# Mutations in a minibinder against an EFTu-like domain protein

The target was translation elongation factor EFTu-like domain-containing protein.

Target sequence, possibly a single domain: MSNNHQANEGELVGRIVHYFDKIGVAVVKLEGTLAVGDKIRIRGGESTDFEQEVGSMEIDHKKIKKARQGDEVGMAVAEKVREGYKVYKI

Starting binder sequence: NNSTEQGEKIFEKTKENPEEIAEFALSELGQIELRIFVLPIKKEKGDKKKQLELAKKYIDMLNEKEAIGFIGLLIANGEEDIAREAAKRLASQ

The two are predicted to dock like this:
């Protein structure tokens, strides 16, 4: 008798739309807000599930501190990701 | 110079396929590349040296498929000279 919830995934804030694998940078299309210093969880595919801090974000090669819904931001990610993976703020 | 010859072949093959360029330009990746890579280069119109510096920097960030797409977008957006040099940079890798 245990109630196992997935509520610990956090708030869905975006999706990976591309990954530049040579430089380890993901492009994230935001569906919510995100700021430098936030903790995020990235999940997708068969086994990808990891947490990291947002270290920096860029829009059009300009560093930003905060981003909002509709923005496409570039950020370094700790593990390989693919298009369609989900990004949660935790 | 083998990389120069290979670069010209990449450029010419890309230019010969305008339907593939148009299809890529409409794709989600093509739209990302247009905004992130092509438009910054176009903003430097009139400074060919800076345009070339940016193109080489961006080629170094891209895998082959991404780079060929980028070269095509440069061609479609009136930057053929830059696209040719980008192709030569790609071939040198």

All structures and binding outcomes came from computed predictions, not measurements.

## 1. I32L and E33M

Both mutations fell in binder helix 3, where Ile32 rested against target Val17 and Glu33 had no stable target contact. The pair was expected to enhance affinity and became the template, the design on which further mutations were made. Leu32 met target Val27, while Met33 made no lasting contact. Binder Ile36 gained target Phe20, and binder Arg35 lost its salt bridge to target Asp60. Leucine may have fitted this hydrophobic strand surface better, although neither mutation was tested alone.

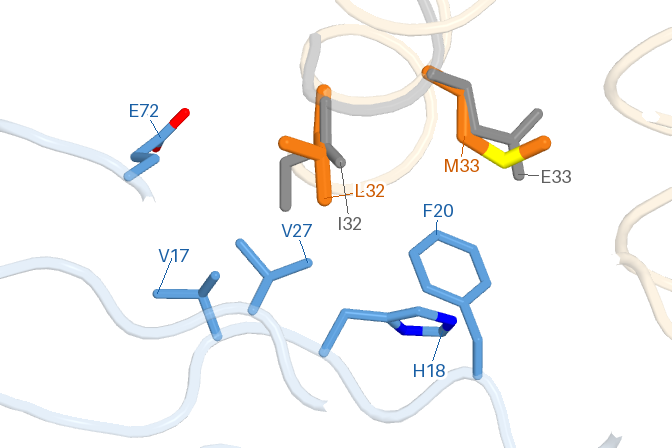
I32L and E33M (old side chains gray, new ones orange) with target Val17, His18, Phe20, Val27 and Glu72 (blue). Dashes in these pictures mark polar contacts in a single prediction; the text counts only contacts that most of the models share.

## 2. R35Y and D60E

Binder Arg35 in helix 3 formed a salt bridge with target Glu72, and binder Asp60 in helix 4 had a backbone hydrogen bond to target Lys22. Predicted affinity fell, so the template was kept. Tyr35 packed against target Asp60 and hydrogen-bonded to it, and binder Glu60 retained the backbone bond. Losing a positive charge beside acidic residues probably contributed, though binder Ile36 and Gln93 also lost contact with target Phe20 and Lys22, respectively.

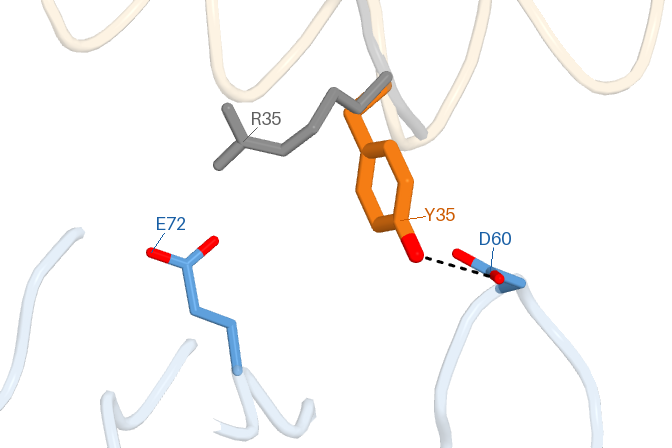
R35Y with target Asp60 and Glu72.

## 3. L29S

Leu29 in binder helix 3 lay against target His18. Serine here was expected to reduce affinity. It only grazed target Val17 and His18, and although binder Leu32 and Glu66 now packed against His18, they apparently could not replace the nonpolar surface of Leu29.

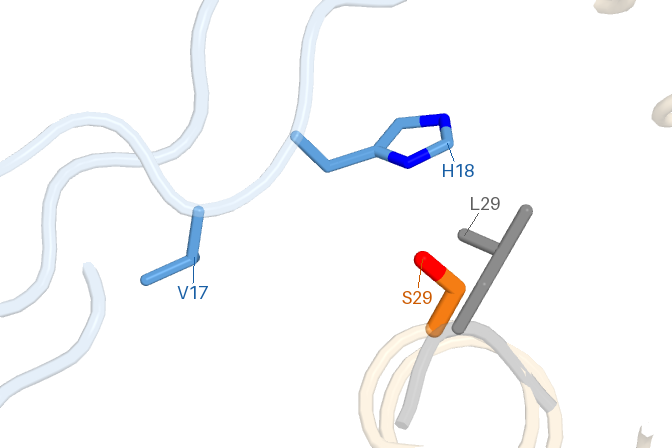
L29S with target Val17 and His18.

## 4. R35N and E66S

This trial replaced binder Arg35, the partner of target Glu72, and Glu66 in helix 5, which hydrogen-bonded to target His18 and touched Phe20. A large reduction in affinity was expected. The binder could not be placed reliably on the target, so no new contacts could be assigned. Both shorter side chains may have fallen short of their partners.

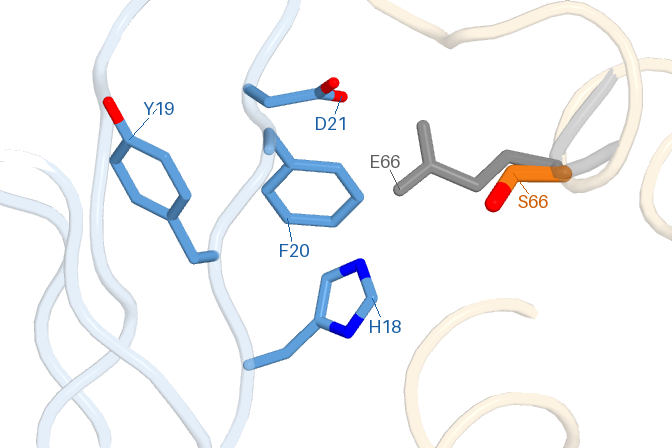
E66S, overlaid on the template's pose, with target His18, Tyr19, Phe20 and Asp21.

## 5. P40R, G69F and S92E

Binder Pro40, Gly69 and Ser92, in helices 3, 5 and 6, had no persistent target contacts. Together the mutations were expected to reduce affinity sharply, and the binding mode became uncertain. Direct contacts did not explain this, but replacing proline and glycine with bulky residues could have altered the binder's own helix packing.

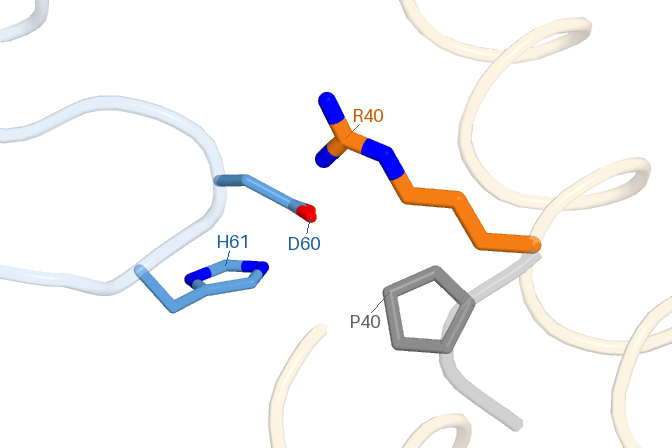
P40R with target Asp60 and His61.

## 6. E20A, L26K and G72M

Glu20 and Leu26 in binder helix 2 and Gly72 in helix 5 did not regularly touch the target. The combination was expected to enhance affinity and was carried forward as the template. None of the new residues engaged the target, and binder Ile36 lost target Phe20, so the contacts left the gain unexplained. An indirect effect through the binder's fold or more positive net charge was possible.

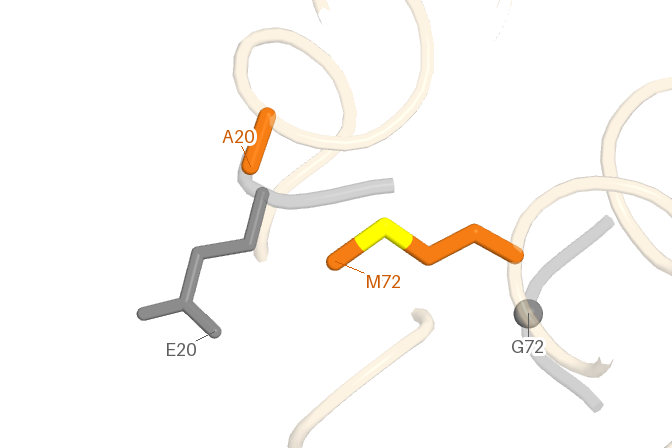
E20A and G72M, with no target residue near enough to draw.

## 7. F37I

In the template, Phe37 of binder helix 3 leaned on target Phe20. The mutation lowered predicted affinity. Ile37 scarcely reached Phe20, and binder Ile36 lost its backbone hydrogen bond to target His61. New packing of binder Leu32 on target Val17 and Ile36 on Phe20 did not compensate, suggesting that the site needed the reach of the aromatic ring.

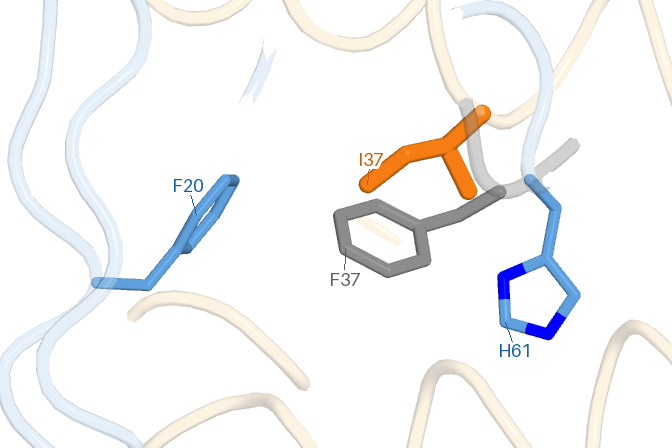
F37I with target Phe20 and His61.

## 8. L32Q

Binder Leu32 in helix 3 sat against target Val27. Glutamine was expected to reduce affinity greatly. No dependable pose emerged, plausibly because burying a polar amide against valine strips away its water without offering hydrogen bonds in return.

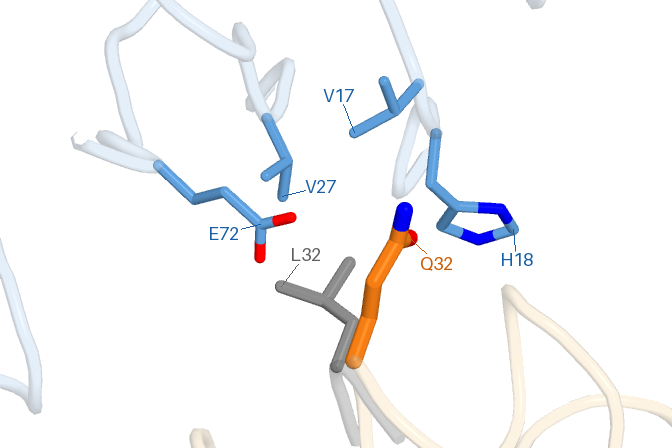
L32Q with target Val17, His18, Val27 and Glu72.

## 9. F37W, P40V and L62I

Binder Phe37 and the loop residue Leu62 both contacted target Phe20. Leu62 also made a backbone hydrogen bond to target Lys22, while Pro40 brushed target His61. Modelled affinity dropped steeply, and the binder's position was unresolved. A larger ring and a β-branched side chain may have fitted poorly around Phe20, but loss of the proline could also have been responsible.

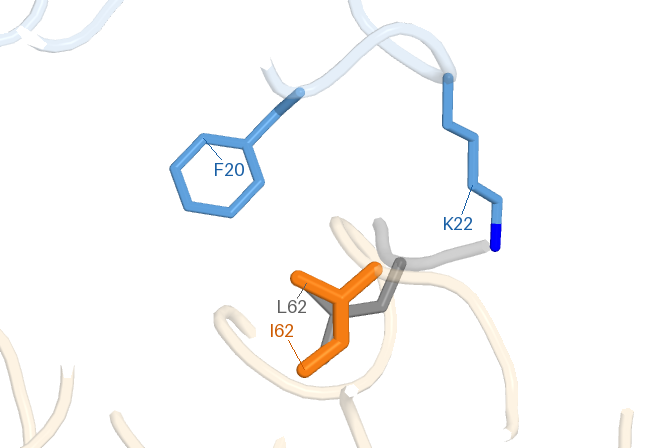
L62I with target Phe20 and Lys22.

## 10. E28R

Glu28 in binder helix 3 held its negative charge near target Glu72. Reversing the charge was expected to enhance affinity, and this variant became the template. Arg28 formed a salt bridge with target Glu83 and lay along Val17. The gain probably came from turning repulsion into attraction, with the long side chain adding nonpolar contact.

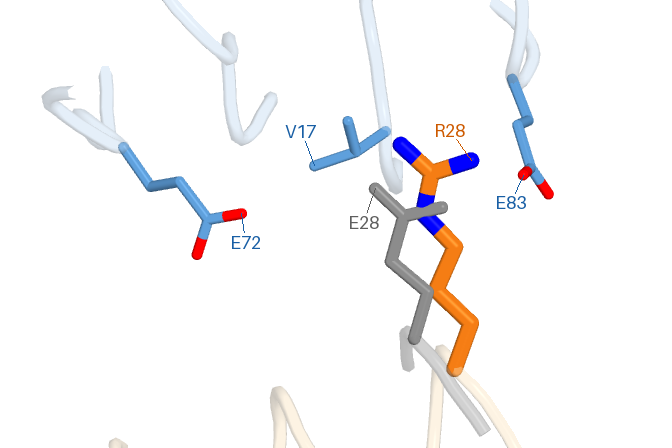
E28R with target Val17, Glu72 and Glu83.

## 11. I36S

Ile36 in binder helix 3 engaged target His61 through both packing and a backbone hydrogen bond. Reduced affinity was expected with serine. Ser36 kept the bond but lost the packing, and binder Met61 came into contact with the histidine. The isoleucine side chain therefore appeared to contribute beyond its backbone.

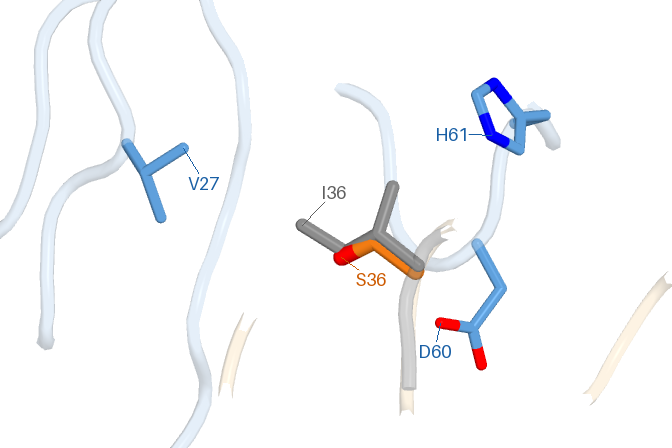
I36S with target Val27, Asp60 and His61.

## 12. P40N, M61D and E66F

Binder Pro40 lightly touched target His61, and Met61 in helix 4 rested on target Ile23. Binder Glu66 hydrogen-bonded to target His18 and packed against it and Phe20. These mutations were expected to reduce affinity severely, and no reliable complex was obtained. A charge facing Ile23 and the loss of a hydrogen-bond acceptor were both plausible causes, but the effects could not be separated.

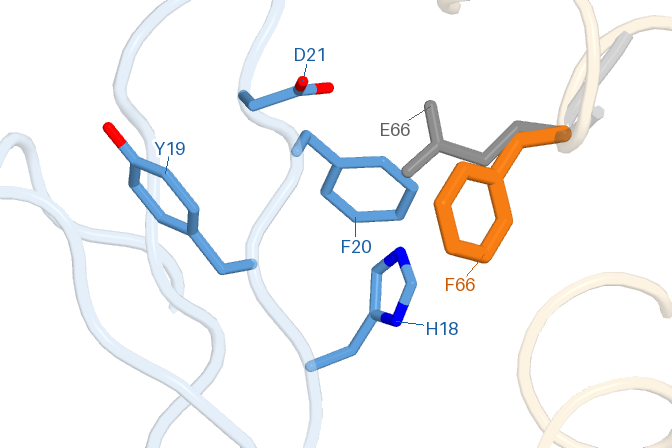
E66F, overlaid on the template's pose, with target His18, Tyr19, Phe20 and Asp21.

## 13. E66T and Q93A

Binder Glu66 and the C-terminal Gln93 hydrogen-bonded to target His18 and Lys22, respectively. Predicted affinity was far below that of the template. Thr66 made only glancing contact with His18, and Ala93 had no stable partner. The lost hydrogen bonds, together with the lost packing on target His18 and Phe20, likely accounted for the decline.

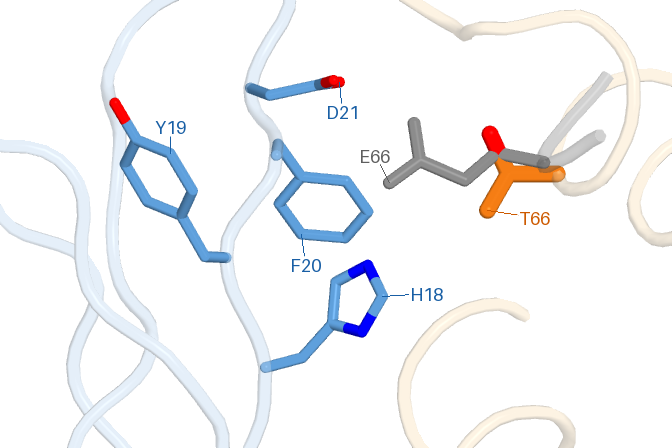
E66T with target His18, Tyr19, Phe20 and Asp21.

## 14. E66M

This trial changed only binder Glu66, which contacted target His18 and Phe20 while lying near the like-charged Asp21. Methionine was expected to reduce affinity drastically, and it left the pose undefined. Because it has similar length but no carboxylate, the hydrogen bond to His18 seemed to matter more than any repulsion from Asp21.

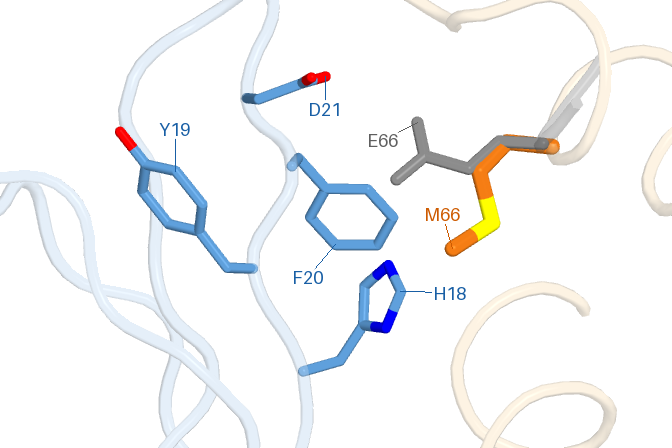
E66M with target His18, Tyr19, Phe20 and Asp21.

## 15. I36L, L62A and E66D

Binder Ile36 contacted target His61, Leu62 contacted target Phe20 and Lys22, and Glu66 contacted target His18 and Phe20. A large loss of affinity was predicted, with no well-defined binding mode. Aspartate kept the charge but may have been too short for His18, while alanine offered little to cover Phe20. No single mutation could be held responsible.

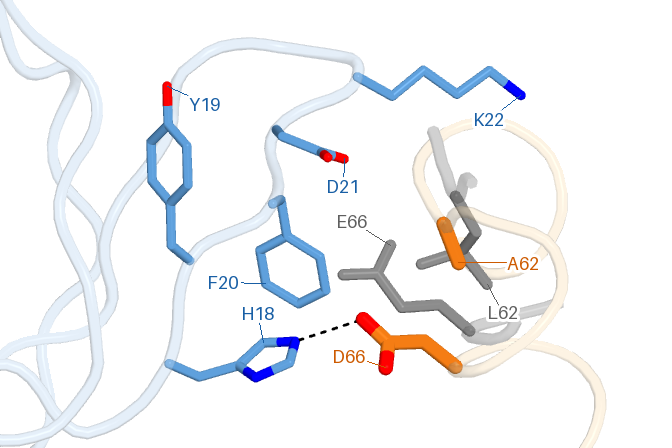
E66D and L62A with target His18, Tyr19, Phe20, Asp21 and Lys22.

## 16. R35A

In this template, binder Arg35 formed salt bridges with target Asp60 and Glu72. Truncating it was expected to reduce affinity greatly. Ala35 had no consistent target contact, and packing was also lost between binder Phe37 and target His61 and between binder Glu66 and target His18. Arginine thus appeared both to match the acidic patch and to steady the wider interface.

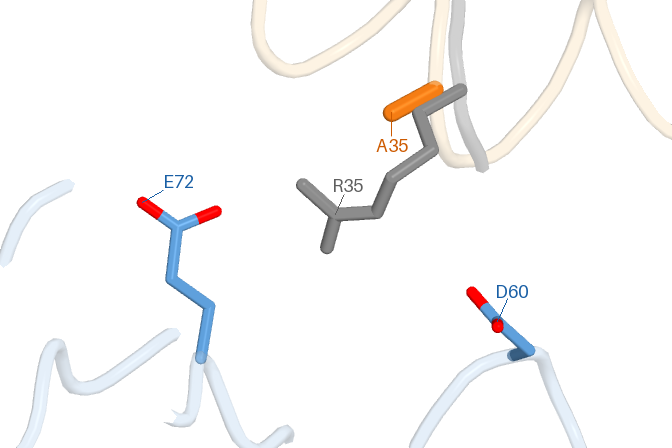
R35A with target Asp60 and Glu72.

## 17. N63V and Q93E

The binder loop residue Asn63 hydrogen-bonded to target Asp21, as Gln93 did to target Lys22. Expected affinity fell sharply. Glu93 formed a salt bridge with Lys22, but Val63 lost the Asp21 bond and merely skimmed Lys22, and binder Phe37 lost target His61. The new charge pair probably could not offset these losses, although neither mutation was isolated.

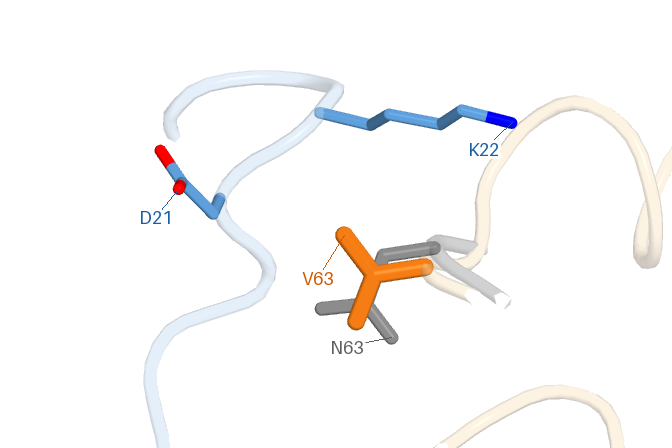
N63V with target Asp21 and Lys22.

## Final design and target preferences

The best design was the template from trial 10, carrying E20A, L26K, E28R, I32L, E33M and G72M. Its interface was modelled with confidence, and its predicted affinity was far above that of the starting binder.

Final binder sequence: NNSTEQGEKIFEKTKENPEAIAEFAKSRLGQLMLRIFVLPIKKEKGDKKKQLELAKKYIDMLNEKEAIGFIMLLIANGEEDIAREAAKRLASQ

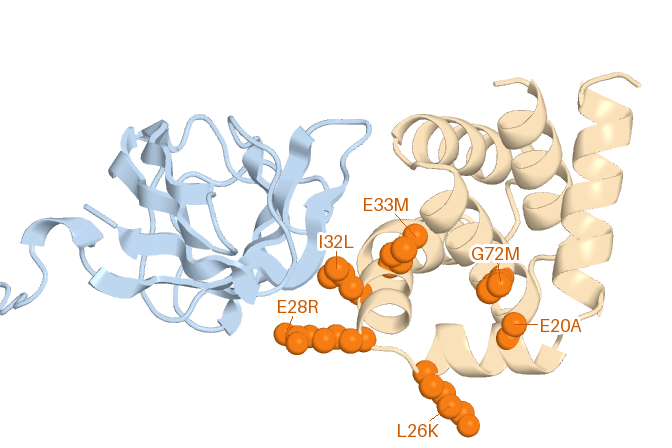
The final complex, with the target pale blue, the binder pale orange and the side chains that differ from the start as orange spheres.

In binder helix 3, the predictions favored arginine at positions 28 and 35, facing target Glu83 and the Asp60–Glu72 patch, respectively. They also favored sizeable hydrophobic side chains: Leu29 on target His18, Leu32 on Val27, Ile36 on His61 and the aromatic Phe37 on Phe20 and His61.

Further along the binder, the predictions favored glutamate at position 66 for its hydrogen bond to target His18, despite the nearby Asp21. They also supported keeping nonpolar Met61 and Leu62 against target Ile23 and Phe20, polar Asn63 at target Asp21, and binder Pro40, although these were changed only in combinations.

The changes to avoid, as modelled, were a negative charge at binder position 28, loss of the positive charge at 35, smaller or polar residues on the hydrophobic face of helix 3, and replacement of Glu66.